# Editing a nanobody against a Bacillota ACT domain-containing protein

The target is an ACT domain-containing protein from Bacillota: MFVNQIAVFLENSKGRLKECASVISNAGVDVVSMSIADTKDFGILRAITRDNAKAMKALKEAGFIVSSNDLIGALVEDRPGGLTEVLSTLDTAGIGIEYMYSFANIDAQNALILLKVDNEQLAIKVLKESGAKLVENKII

The starting nanobody, numbered sequentially along its chain, is: QVQLVESGGGLVQPGRSLRLSCAASGYKLSDELNAWYRQAPGKQRELVASIFSEDHTSYADSVKGRFTISRDNGKNTVYLQMNSLKPEDTAVYYCNVPEFGYWGQGTQVTVSS

Every structure and outcome here is a computed prediction, with no binding measurement behind it.

## Step 1

With p.Leu33Trp + p.Phe52Met + p.His56Phe, the nanobody scores far below the starting design. Originally, its CDR1 Leu33 rests against target Phe9, Phe42 and Ile44, while CDR2 Phe52 and His56 both touch target Phe9 and Ile65. Reshaping this hydrophobic cluster may spoil the fit, but the variant has no reliable pose to inspect.

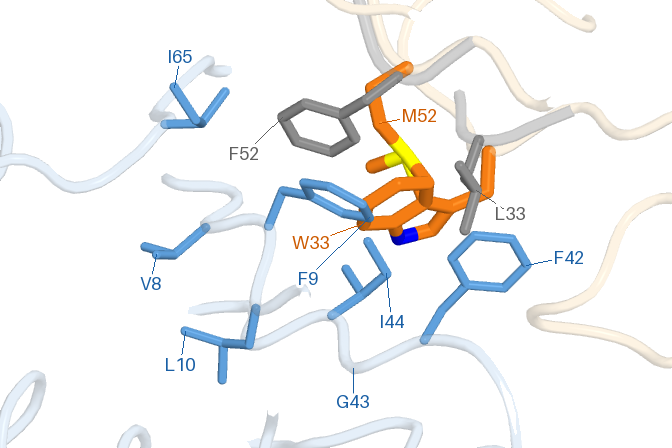
Edits p.Phe52Met + p.Leu33Trp overlaid on the earlier pose, with old side chains gray, new ones orange and target residues, including Phe9, Phe42 and Ile44, blue. Throughout, dashed lines are the polar contacts of just the one model drawn; the text counts only contacts that most of the models share.

## Step 2

The pair p.Lys28Leu + p.Leu33Trp gives a large predicted loss against the start. Binder Lys28 originally makes a backbone hydrogen bond to target Glu98; the variant cannot be placed with confidence. Tryptophan at 33 is shared with step 1, suggesting that it is too bulky for leucine's site.

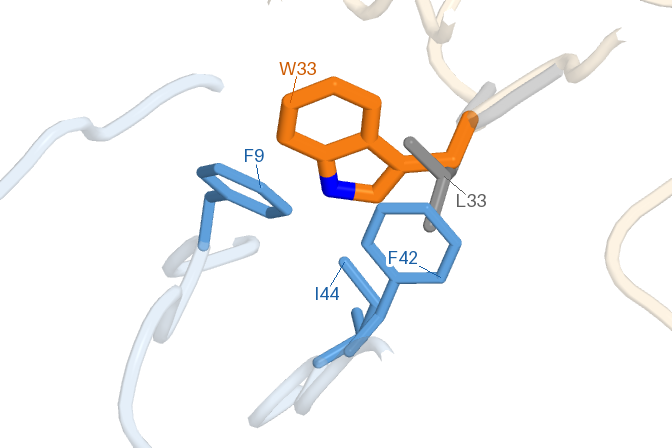
Edit p.Leu33Trp overlaid on the earlier pose, beside target Phe9, Phe42 and Ile44.

## Step 3

Combining p.Tyr27Leu + p.Phe100Trp scores above the start and gives the best design so far. In CDR1, Leu27 keeps tyrosine's contact with target Glu98. In CDR3, Trp100 retains target Tyr99 and also reaches Tyr101, while binder Asp31 gains a salt bridge to target Lys116 and a contact with Asn69. The broader ring plausibly suits these strand tyrosines, though neither edit is tested alone.

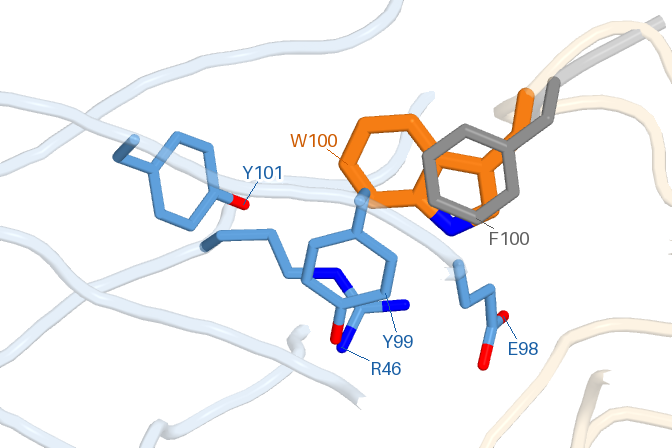
Edit p.Phe100Trp beside target Tyr99 and Tyr101.

## Step 4

Adding p.Gly26Asn + p.Glu32Trp + p.Ser53Gly brings a predicted gain, and all three carry forward. CDR1 position 32 trades a salt bridge with target Arg46 for packing against Arg46 and Tyr99, and sheds a negative charge near target Glu98. Binder Asn26 and Gly53 only graze the target. Better packing and less repulsion at 32 are a likely explanation, but the contributions cannot be separated.

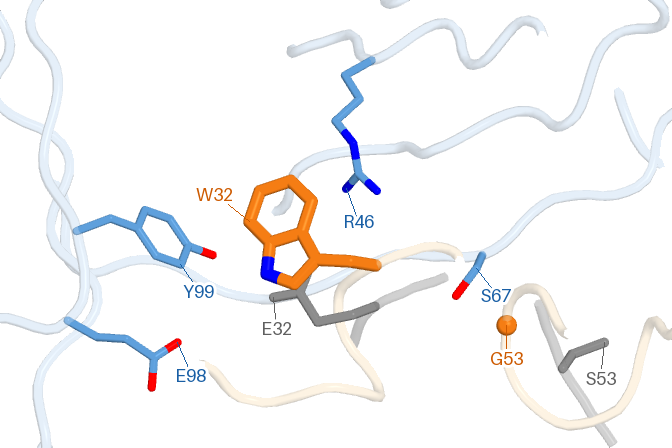
Edits p.Glu32Trp + p.Ser53Gly with target Arg46, Ser67, Glu98 and Tyr99.

## Step 5

The variant p.Asn26Tyr + p.Phe52Tyr is predicted to bind far more weakly than the best design so far, and its pose is uncertain. Binder Asn26 is peripheral, whereas Phe52 nestles among target Ala7, Val8, Phe9, Ile44, Ile65, Val66 and Ser67. An added hydroxyl may be hard to bury in this mostly nonpolar patch.

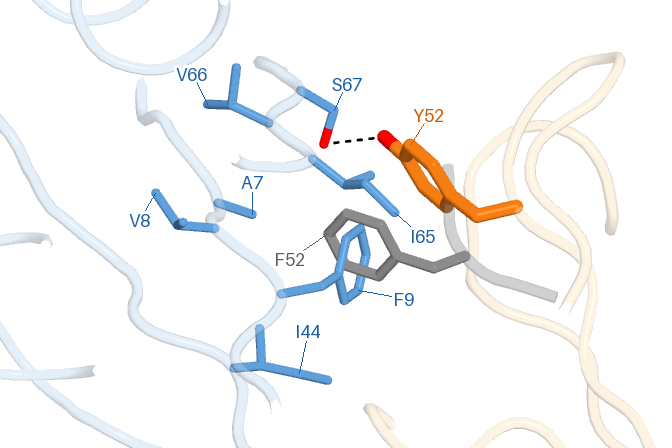
Edit p.Phe52Tyr among target Ala7, Phe9, Ile44 and Ile65.

## Step 6

Next, p.Asp31Glu + p.Phe52Leu + p.Glu99Thr produces a large predicted loss. Beforehand, binder Asp31 touches target Asn69 and makes a backbone hydrogen bond to Arg46, while CDR3 Glu99 lies against target Ala37 and Ile44 and pairs with Arg46. Threonine cannot form that salt bridge, and leucine lacks Phe52's ring. Without a dependable pose, the cause stays open.

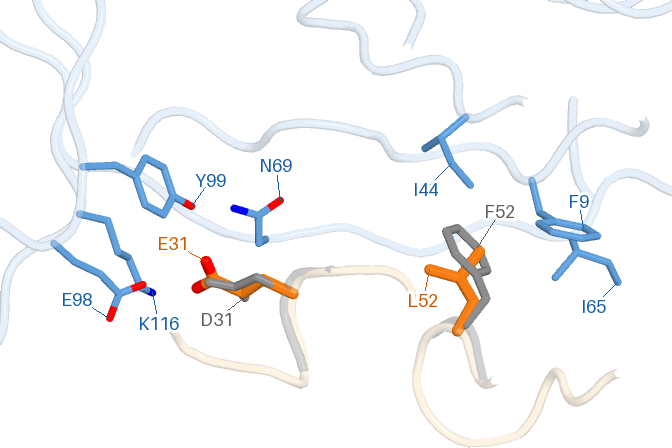
Edits p.Phe52Leu + p.Asp31Glu overlaid on the earlier pose, near target Phe9, Ile44, Asn69 and Lys116.

## Step 7

The set p.Ala35Val + p.Phe52Leu + p.Glu99Gly scores far below the best design so far, with no trustworthy pose. The binder again gives up its ring at 52 and its charge at 99. Valine might also crowd target Phe42, which the small CDR1 Ala35 already touches.

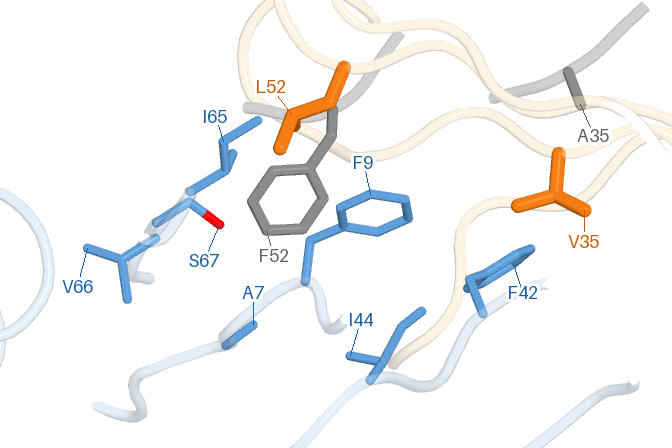
Edits p.Phe52Leu + p.Ala35Val with target Phe9, Phe42 and Ile44.

## Step 8

On its own, p.Leu27Lys is predicted to bind more weakly. Binder Leu27 by now only brushes target Glu98; lysine packs against it, as does binder Trp32, but no salt bridge appears. These added contacts do not explain the loss. Placing opposite charges close together does not guarantee a gain.

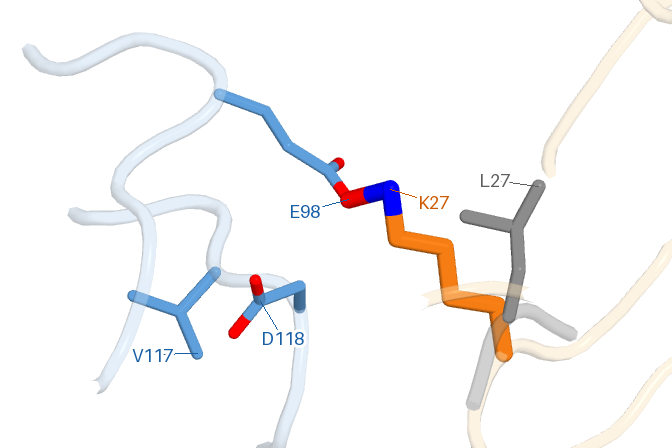
Edit p.Leu27Lys near target Glu98, Val117 and Asp118, with the old binder overlaid on the new pose.

## Step 9

With p.Asn26Gly + p.Ser30Gly, the design scores about level with the best design so far, which stays in place. Binder position 26 still skims target Glu98, and 30 has no lasting contact either way. Both CDR1 side chains seem dispensable, although binder Phe52 loses touch with target Ile44.

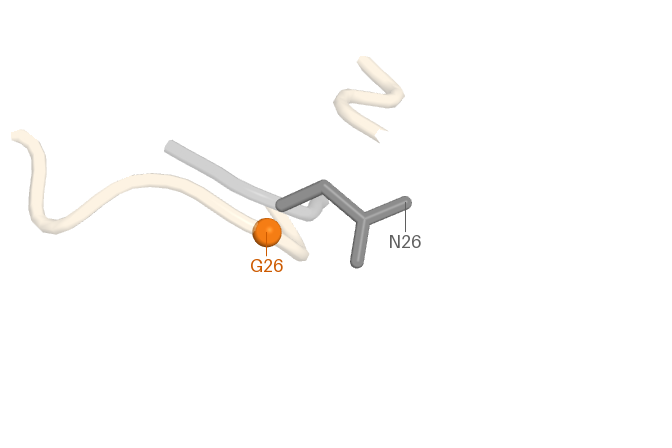
Edit p.Asn26Gly, with no target residue near enough to draw.

## Step 10

For p.Leu27Ala + p.Glu99Asp, the predicted loss is large. Binder position 27 stays marginal. Asp99 keeps the salt bridge to target Arg46 but loses the packing against Ala37 and Ile44. The hydrogen bonds from binder Asp31 and Tyr37 to target Arg46 and Asp41, respectively, also disappear. Glutamate's extra methylene probably matters, so charge alone may be insufficient.

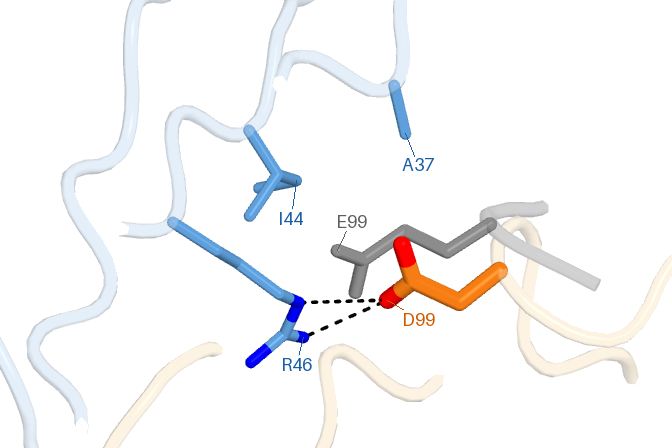
Edit p.Glu99Asp beside target Ala37, Ile44 and Arg46.

## Step 11

Restoring two starting residues, p.Leu27Tyr + p.Trp32Glu, scores below the best design so far. Binder Tyr27 meets target Glu98 and binder Glu32 regains its salt bridge, but tryptophan's packing against target Arg46 and Tyr99 is gone. Binder Asp31 also loses its hydrogen bond to Arg46. Together with step 4, this suggests that a broad ring suits position 32 better than an acid.

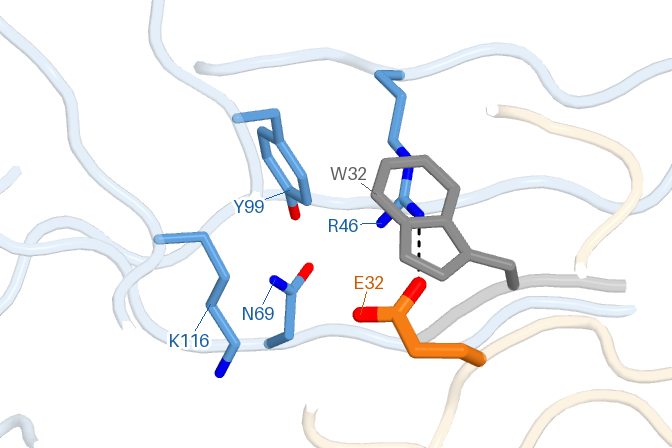
Edit p.Trp32Glu near target Arg46 and Tyr99.

## Step 12

The edits p.Asp31Tyr + p.Leu33Ile yield a predicted loss. Binder Tyr31 keeps aspartate's contacts, adds target Leu71 and Lys116, and hydrogen bonds to the backbone of target Asp70. Binder Ile33, however, no longer reaches target Ile44. Isoleucine branches nearer the backbone, and its poorer fit may outweigh the new contacts.

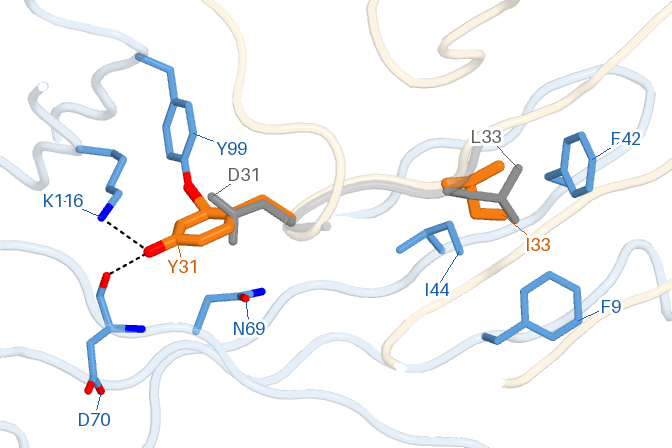
Edits p.Asp31Tyr + p.Leu33Ile with target Phe42, Ile44, Asp70 and Lys116.

## Step 13

Carrying p.Lys28Arg + p.Asp31Leu + p.Phe52Tyr, the nanobody is predicted to bind far more weakly and finds no convincing pose. Its position 28 remains positive, having sat near target Lys116, while 31 loses its negative charge. Tyrosine at 52 is again a suspect, as in step 5.

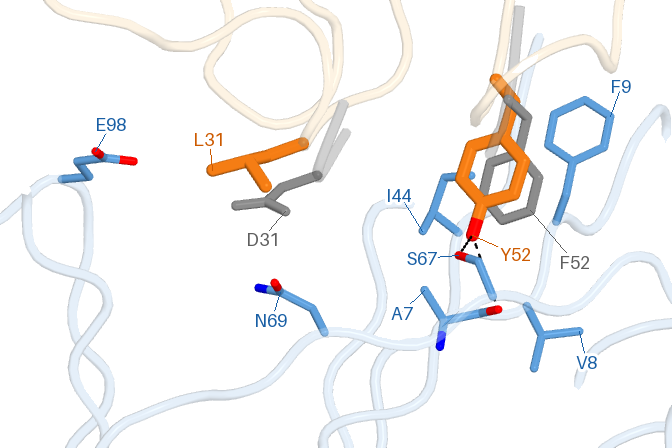
Edits p.Phe52Tyr + p.Asp31Leu near target Phe9, Ile44 and Asn69.

## Step 14

The combination p.Asp31Ser + p.Leu33Val + p.Gly53His scores far below the best design so far. Binder Ser31 keeps the backbone hydrogen bond but loses target Asn69, Val33 retains leucine's partners, and His53 hardly engages. Binder Ala35 and Ser50 lose target Phe42, and binder Phe52 loses target Ile44, suggesting that the hydrophobic cluster loosens beyond the edited sites.

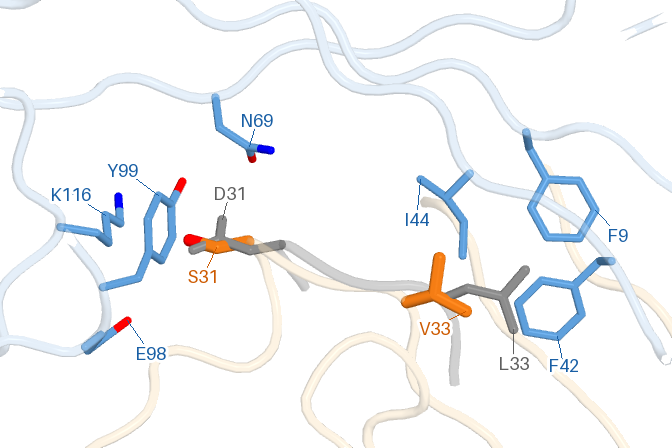
Edits p.Leu33Val + p.Asp31Ser with target Phe9, Phe42, Ile44 and Asn69.

## Step 15

Introducing p.Leu27Gly + p.Asp31Gly + p.Phe52Trp leads to a large predicted loss and an unresolved pose. Tryptophan may overfill the site that binder Phe52 occupies by target Phe9 and Ile44. The glycines could also make CDR1 too flexible, and one removes the side chain beside target Asn69.

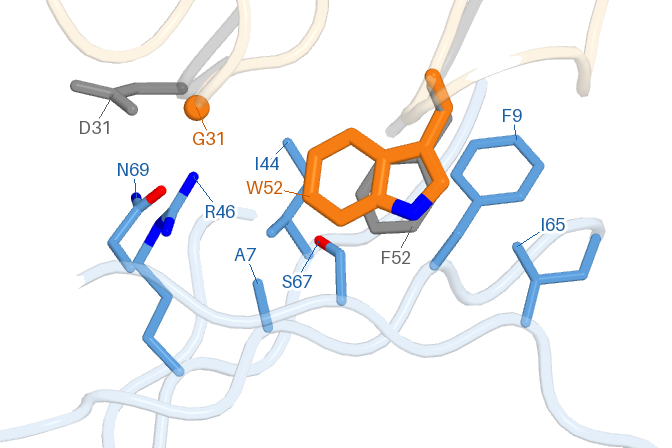
Edits p.Phe52Trp + p.Asp31Gly near target Phe9, Ile44, Arg46 and Asn69.

## Step 16

After p.Asp31Glu + p.Ser50Asp, the design is predicted to bind more weakly. Binder Glu31 preserves aspartate's contacts and adds a salt bridge to target Lys116. CDR2 position 50 still touches target Phe42, but now with a carboxylate. Stripping water from that charge may cost more than the salt bridge returns.

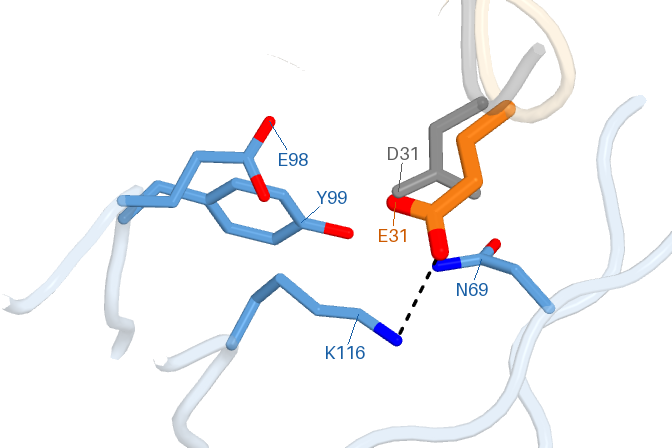
Edit p.Asp31Glu beside target Asn69 and Lys116.

## Step 17

The single edit p.Lys28Thr scores above the best design so far and is kept. Binder Lys28 holds a positive charge close to target Lys116. Threonine instead packs against that lysine and makes both a backbone and a side-chain hydrogen bond with target Glu98. The gain belongs to this edit, probably through reduced repulsion and better polar pairing.

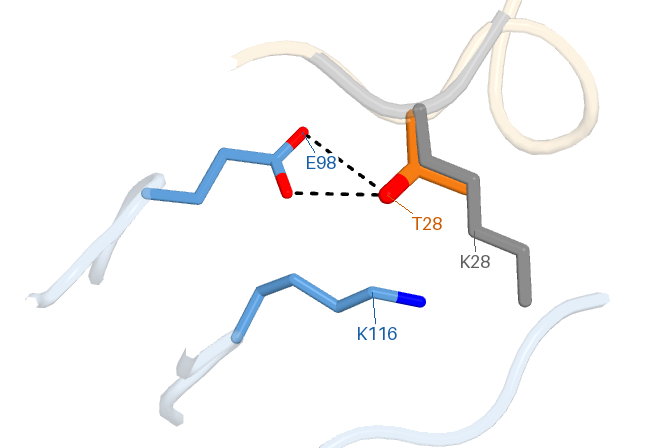
Edit p.Lys28Thr with target Glu98 and Lys116.

## The final design

The overall best carries p.Gly26Asn + p.Tyr27Leu + p.Lys28Thr + p.Glu32Trp + p.Ser53Gly + p.Phe100Trp. It scores far above the start, with a confidently predicted interface.

Its sequence is: QVQLVESGGGLVQPGRSLRLSCAASNLTLSDWLNAWYRQAPGKQRELVASIFGEDHTSYADSVKGRFTISRDNGKNTVYLQMNSLKPEDTAVYYCNVPEWGYWGQGTQVTVSS

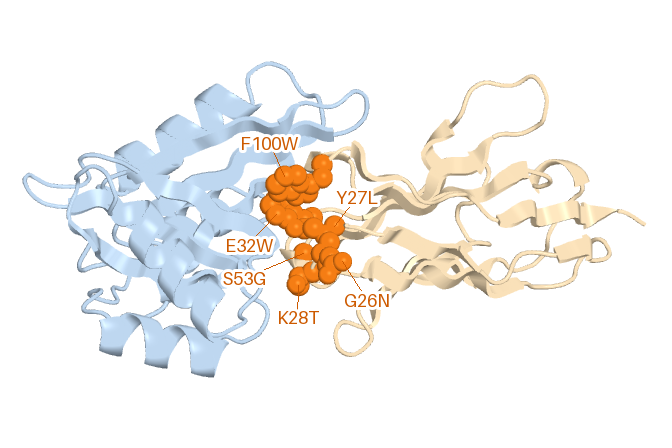
The final complex, with the target pale blue, the binder pale orange and side chains that differ from the start as orange spheres.

## What this target wants from a binder

The predictions favor a closely fitted hydrophobic center, with binder Leu33 and Phe52 covering the patch around target Phe9, Phe42 and Ile44. Every variant replacing either scores lower, although always alongside other edits. Binder Ala35, Leu47, Ser50 and Pro98 surround target Phe42, binder His56 meets target Phe9 and Ile65, and framework Tyr37 hydrogen bonds to target Asp41.

Around this center, the favored binder has glutamate at 99, long enough to pack while pairing with target Arg46, and tryptophans at 32 and 100 against target Tyr99. A small, neutral hydrogen-bonding residue at 28 suits target Glu98 and Lys116. Binder Asp31 ends up linking target Arg46, Asn69, Tyr99 and Lys116.

The predictions argue against reshaping binder positions 33 and 52, shortening 99, placing lysine at 27 or 28, and probably placing an acid at 50. Extra contacts at the rim do not appear to compensate for a disturbed center.